User: A cysteine sits among hydrophobic side chains on one helix of my target, a MarR family DNA-binding transcriptional regulator from Rikenellaceae.

The target sequence is: MNSICKLKDIYKALHEFEASFLKQYGITVNEGIILCMLGDGPLKVGDICADCSLSNSRLSKVLGSLEKKGYVQRTIDPNDRRVVMVELTPIGIEKRSTMSEEQVCIPDALSKLLEK

The starting 72-residue minibinder is: HEQLDLKLFIIGKLKTIINFLNSAAEMRKNQGVGRMDRETAAKLAAFAERLAGEERAVAREVARELGIPPPN

Predicted structure:
């Protein structure tokens, strides 16, 4: 059983990872996940939701943020007007490529927590 | 009750980070062909597996507190 102190240490280490990620990539972790998923082409919003473990509400906010940043765009499936597709813009493709070239920084606090 | 909320919050953050690390590992495997890229992908995947272990441990605690079957 984890103590309250250990749980707070885990929370802080995860928060530091998220902050470090934002500093390194200029996007949130959830935004990074979506950019990675779209690398093979457009995806239906429903498929993104199923694969990323986000609620519909949270996914909508993440996609909105990515659109505001110019990394993704939404289109309507030509075969079914009820289906929204998401795809990378040219700037989004370039951003994903840059991310794949950079090393993922793992803060020391999180590394030490996992080594036990 | 407050500990339960913290555990649920931690689980959510762990799942997000695990998902990214696995995606990043796959991205490097698909784009890189060199030994360094394969080693980087393996390190990311191993780190994601360590975090998954922690997520399962906290999730088992939550399941016990709620009286439901623990996750796999």
């Amino acid at each position: 059983m984890n103590s309250i102190c250990k749980l707070k240490d885990i929370y802080k280490a995860l928060h530091e990872f998220e902050a470090s990620f934002l500093k390194q990539y200029g996007i949130t972790v959830n935004e990074g996940i979506i950019l990675c998923m779209l690398g093979d082409g457009p995806l239906k919003v429903g498929d993104i939701c199923a694969d990323c473990s986000l609620s519909n509400s949270r996914l909508s906010k993440v996609l909105g943020s990515l659109e505001k940043k110019g990394y993704v765009q939404r289109t309507i499936d030509p075969n079914d007007r009820r289906v929204v597709m998401v795809e990378l813009t040219p700037i989004g493709i370039e951003k994903r490529s840059t991310m794949s070239e950079e090393q993922v920084c793992i803060p020391d606090a999180l590394s030490k927590l996992l080594e036990k | 009750h407050e500990q339960l909320d913290l555990k649920l919050f931690i689980i959510g953050k762990l799942k997000t980070i695990i998902n990214f690390l696995n995606s990043a590992a796959e991205m490097r495997k698909n784009q890189g062909v060199g030994r360094m890229d394969r080693e980087t992908a393996a390190k990311l995947a191993a780190f994601a597996e360590r975090l998954a272990g922690e997520e399962r441990a906290v999730a088992r605690e939550v399941a016990r507190e709620l009286g439901i079957p623990p996750p796999n």

How does it sit?

Reply: The binder's first helix runs from the target's Ile4 to that cysteine, Cys36, while its second meets the target's C-terminal region. Structures and effects on binding all come from computation, not experiment.

User: What if the binder takes Ile17 to Val, Arg50 to Met and Glu61 to Asp?

Reply: This variant underperforms in silico and has no reliable pose. First-helix Ile17 originally rests on the target's Leu14 and Phe17, while the other two, on the second helix, only graze the target. Valine may fill the space less well, but no mutation is isolated.

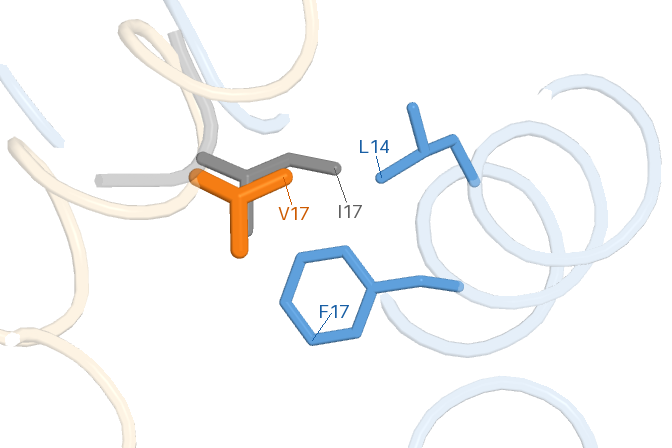
Ile17 to Val by the target's Leu14 and Phe17, with the old side chain gray, the new orange and target residues blue. Each close-up shows one of several predicted models, with close polar atoms joined by dashes; the text follows the consensus of the predictions, so the two can differ.

User: And Lys7 to Tyr?

Reply: It is predicted to weaken binding. The first-helix lysine lies against the target's Leu7; with tyrosine, no dependable placement emerges, so contacts cannot explain the loss.

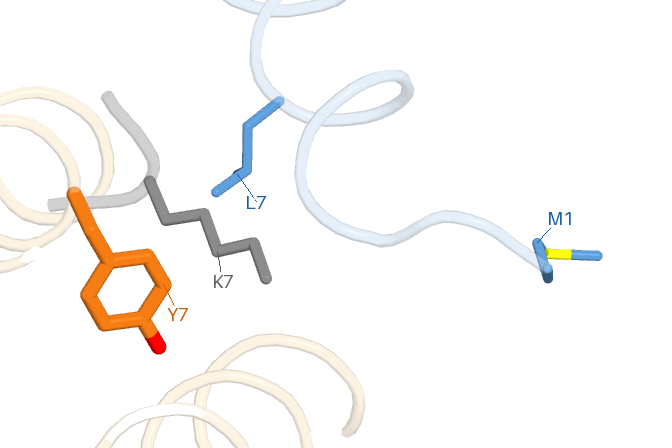
Lys7 to Tyr near the target's Met1 and Leu7.

User: What about Phe20 to Tyr, Ser23 to Arg and Asp37 to Tyr?

Reply: Together they outperform by a wide margin in silico, becoming the running best. On the first helix, Tyr20 keeps phenylalanine's pocket of target Phe21, Val29, Gly32, Ile33, Cys36 and Met99, but loses Val104. Arg23 reaches beyond serine's contact with target Cys36 to Met37 and hydrogen-bonds to Asp51's backbone. On the second helix, where aspartate had no steady partner, Tyr37 lies against the target's Gln103 and Val104 and hydrogen-bonds to the backbone of Glu102 and Val104. Longer reach plausibly helps, though the credit is shared.

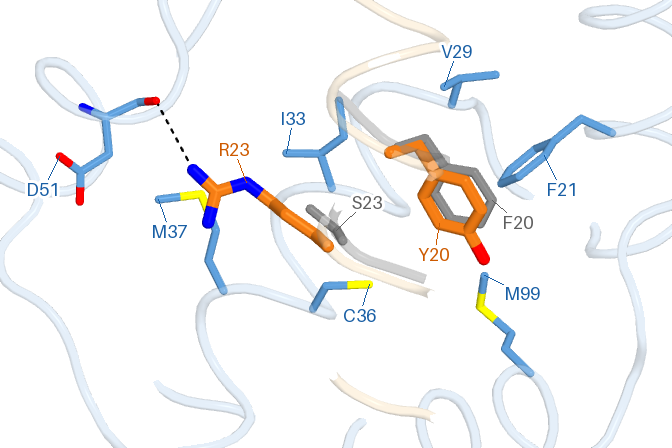
Phe20 to Tyr and Ser23 to Arg among the target's Phe21, Ile33, Cys36, Met37 and Asp51.

User: From there, Leu14 to Phe, Tyr20 to Asn and Met27 to Phe?

Reply: Predicted binding weakens sharply, and no trustworthy pose remains. Beforehand, these first-helix residues meet the target's Leu14, its hydrophobic pocket, and its Cys36, Arg96 and Ser100, respectively. Small, polar asparagine probably underfills the pocket, though either phenylalanine could also crowd its neighbors.

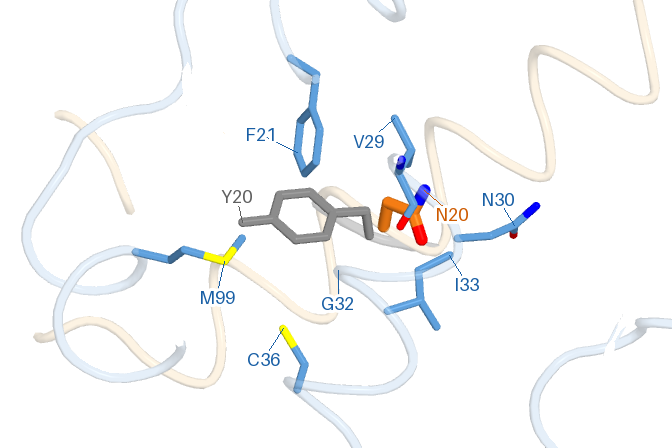
Tyr20 to Asn, overlaid on the earlier pose, by the target's Phe21, Val29, Ile33 and Cys36.

User: Glu2 to Arg?

Reply: Predicted binding is essentially unchanged. At the start of the first helix, glutamate brushes the target's Ile4 and arginine finds no steady partner, so the charge reversal seems to matter little.

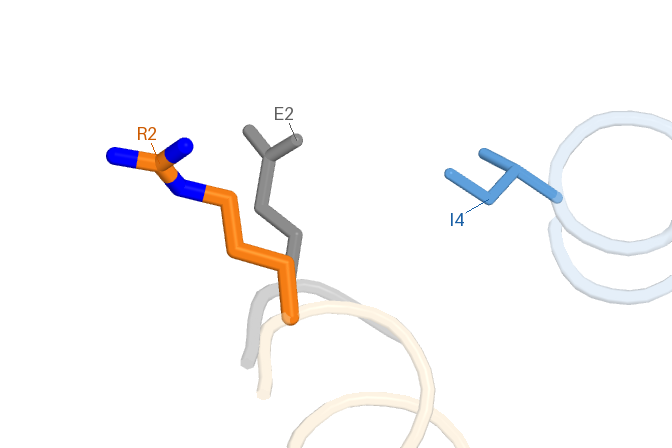
Glu2 to Arg near the target's Ile4.

User: Leu44 to Ile?

Reply: It performs comparably in silico. Both side chains meet the target's Leu114 from the second helix, suggesting this hydrophobic contact accepts either branching pattern.

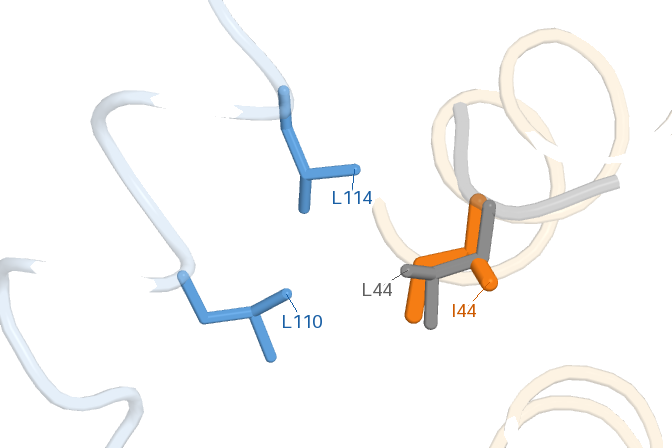
Leu44 to Ile beside the target's Leu110 and Leu114.

User: How about Arg23 to Lys, Met27 to Gln and Arg50 to Met?

Reply: The variant ties with the running best in silico. Lys23 keeps the target's Met37, loses Cys36 and swaps the backbone bond to Asp51 for a salt bridge. Gln27 gives up the target's Cys36 and Ser100 but hydrogen-bonds to Arg96. Position 50 has no steady contact either way. New polar bonds may offset lost packing.

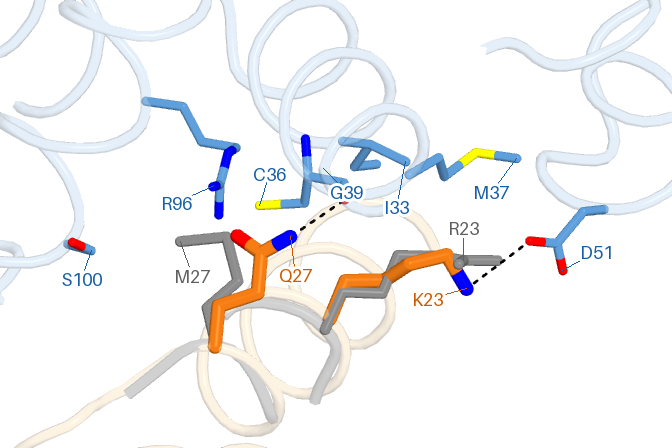
Arg23 to Lys and Met27 to Gln near the target's Cys36, Met37, Asp51 and Arg96.

User: Ile17 to Val, Leu21 to Asn and Arg28 to Lys?

Reply: These are predicted to weaken binding. Val17 still meets the target's Phe17, and first-helix position 21 goes from grazing the target's Val104 to grazing Ile106. In the binder's loop, Lys28 bonds to the target backbone at Met99 and Glu102 instead of Ser100 and Glu102. The binder's Tyr20 also loses target Gly32 and Cys36, so looser pocket packing may contribute.

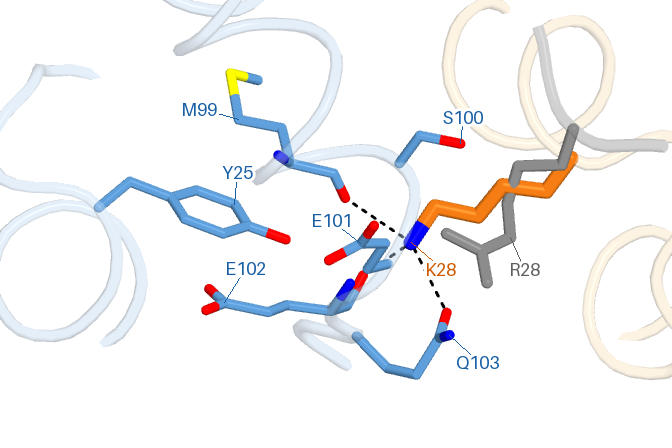
Arg28 to Lys beside the target's Met99, Ser100 and Glu102.

User: Met27 to Ile?

Reply: Little changes in predicted binding. Isoleucine retains the target's Cys36 and Arg96 but not Ser100, a contact that appears dispensable here.

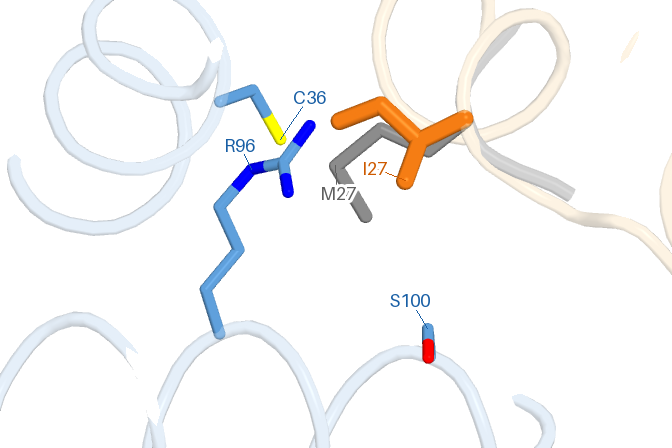
Met27 to Ile by the target's Cys36, Arg96 and Ser100.

User: Gln3 to Asn, Thr16 to Ala and Phe47 to Tyr?

Reply: They come out about even in silico. On the first helix, shorter Asn3 loosens contact with the target's Ile4 and Leu7, as Ala16 does with Val29. Second-helix Tyr47 keeps a ring against the target's Ile10. The loosened contacts may be peripheral.

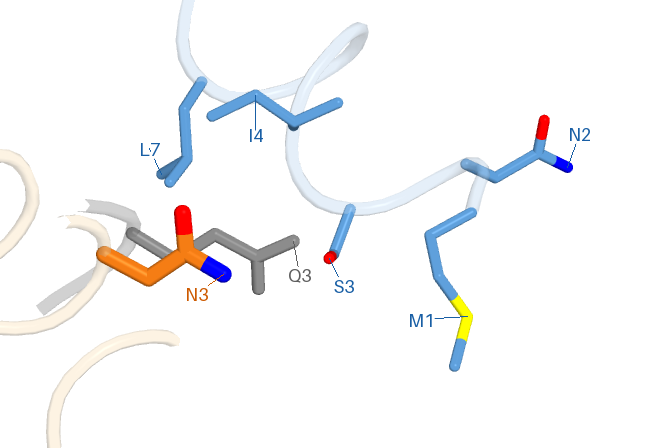
Gln3 to Asn near the target's Ser3, Ile4 and Leu7.

User: Glu2 to Gln?

Reply: Predicted binding holds steady. Glutamine drops the faint touch on the target's Ile4, and the binder's Gln3 gains a hydrogen bond to target Ser3. Again, the charge seems unimportant in this design.

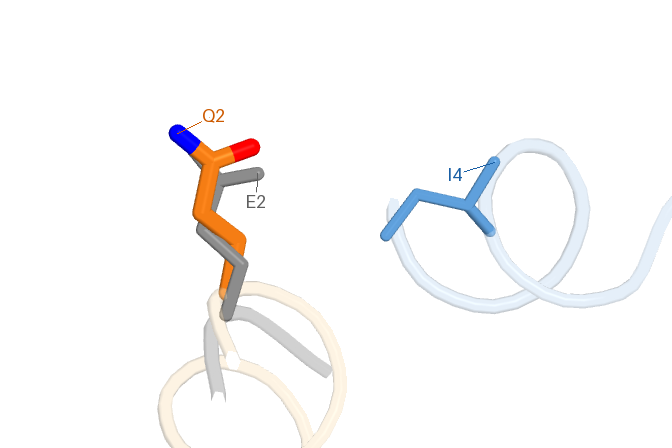
Glu2 to Gln near the target's Ile4.

User: Leu6 to Ala?

Reply: It makes no appreciable difference in silico. The first-helix leucine covers the target's Leu7, Lys8 and Tyr11, whereas alanine just skims Leu7. The contacts do not explain why that loss is tolerated.

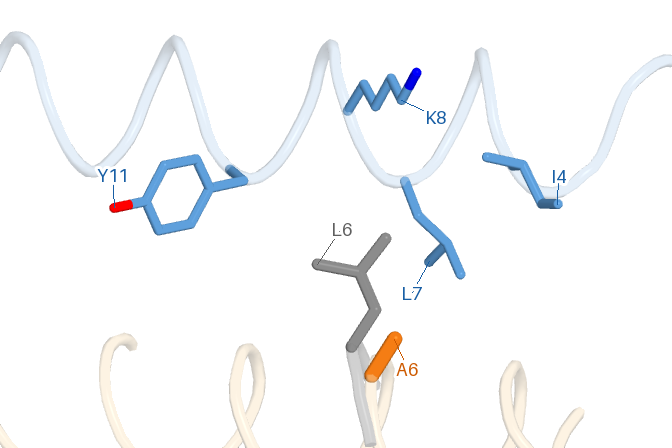
Leu6 to Ala by the target's Leu7, Lys8 and Tyr11.

User: What does Lys7 to Tyr do in the running best?

Reply: Here it is predicted to strengthen binding, and it is carried forward. Tyrosine keeps the target's Leu7 and adds a hydrogen bond to Asn2's backbone. The binder's Glu2 gains a salt bridge with target Lys8, and its Leu6 and Glu54 pick up target Ile4 and Met1. Since this mutation underperforms in the starting design, its benefit may depend on the binder being better anchored elsewhere.

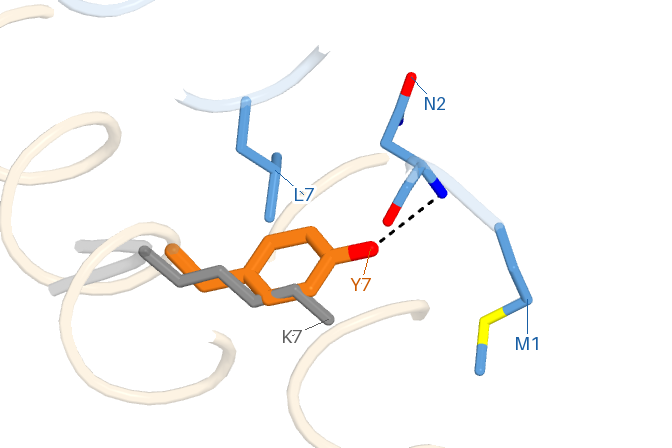
Lys7 to Tyr beside the target's Met1, Asn2 and Leu7.

User: Now Tyr37 to Ser, Leu51 to Val and Ala57 to Glu?

Reply: The variant underperforms heavily in silico. All three second-helix positions let go of the target: 37 loses its packing and backbone bond at Val104, 51 its light touch on Asn2, and 57 its contact with Met1. Serine is probably too short, and charged glutamate may suit methionine poorly, but their effects cannot be separated.

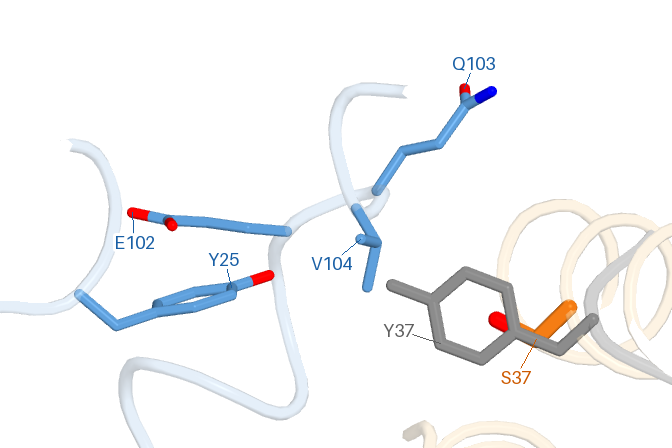
Tyr37 to Ser near the target's Glu102, Gln103 and Val104.

User: Arg28 to Leu, Tyr37 to Pro and Leu44 to Val?

Reply: A large weakening of binding is predicted, with a different pose. Leu28 touches the target's Val104, but its side chain cannot replace arginine's hydrogen bonds to the backbone of Met99, Ser100 and Glu102. Pro37 loses the target's Val104 and may disturb its own helix. Val44 still meets target Leu114.

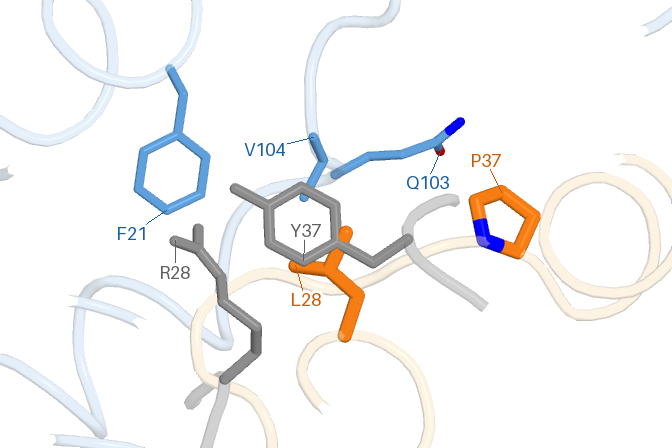
Arg28 to Leu and Tyr37 to Pro, with the old binder overlaid on the new pose, near the target's Phe21, Gln103 and Val104.

User: Tyr37 to Met alone?

Reply: That underperforms in silico. Methionine only grazes the target's Val104 and makes no backbone bond, while some contacts with the target's N-terminus also disappear. This isolates position 37 and suggests that tyrosine's ring, hydroxyl or both matter beyond simple hydrophobicity.

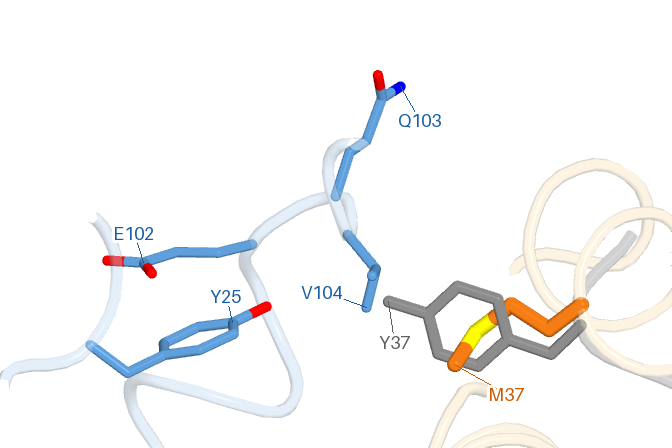
Tyr37 to Met near the target's Gln103 and Val104.

User: Arg28 to Asn?

Reply: Predicted binding stays about level. Of arginine's bonds to the target backbone, asparagine keeps only the one to Ser100, while the binder's Met27 gains target Met99. A neutral hydrogen-bond donor apparently suffices.

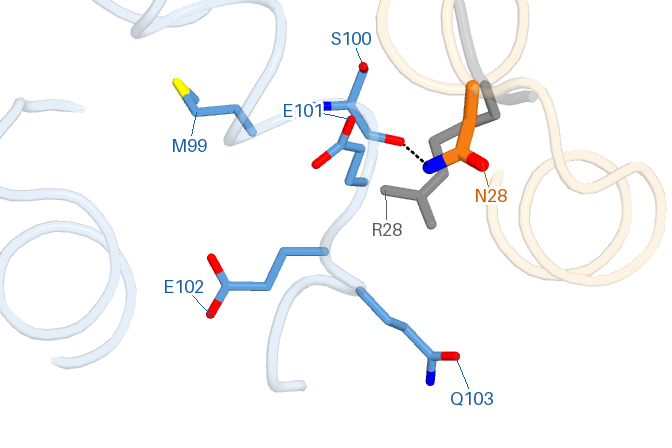
Arg28 to Asn beside the target's Met99, Ser100 and Glu102.

User: Which design is best overall?

Reply: The one combining Lys7 to Tyr, Phe20 to Tyr, Ser23 to Arg and Asp37 to Tyr. It far outperforms the start in silico, with a confidently modelled interface.

Its sequence is: HEQLDLYLFIIGKLKTIINYLNRAAEMRKNQGVGRMYRETAAKLAAFAERLAGEERAVAREVARELGIPPPN

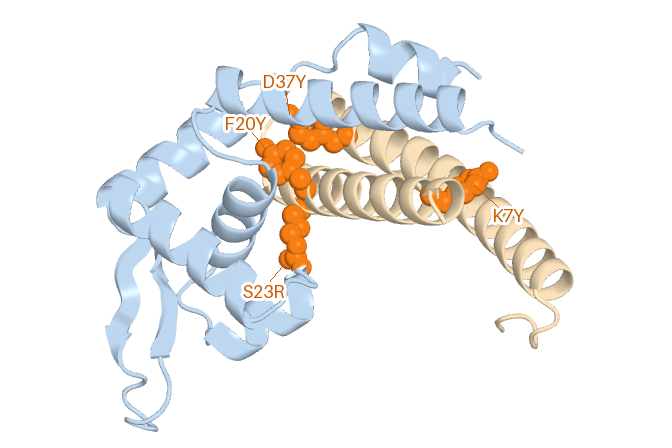
The final complex, with the target pale blue, the binder pale orange and side chains that differ from the start as orange spheres.

User: What does this target want from a binder?

Reply: The predictions favor an aromatic residue at binder position 20, filling the pocket around the target's Phe21, Ile33 and Cys36, and a long, basic side chain at 23, reaching toward target Met37 and Asp51, though neither is tested alone. Single mutations support tyrosines that both pack and bond to the target's backbone: at 37 by Val104 and, once positions 20, 23 and 37 are changed, at 7 by Asn2.

The favored designs also keep hydrophobic binder residues at 10, 14 and 17 along the target's Leu7 to Phe17 stretch, and a hydrogen-bond donor at 28. Positions 2, 6, 27 and 44 tolerate some variation. The predictions argue against replacing Tyr37 and, less firmly because other mutations accompany them, against a small polar residue at 20, valine at 17 or leucine at 28.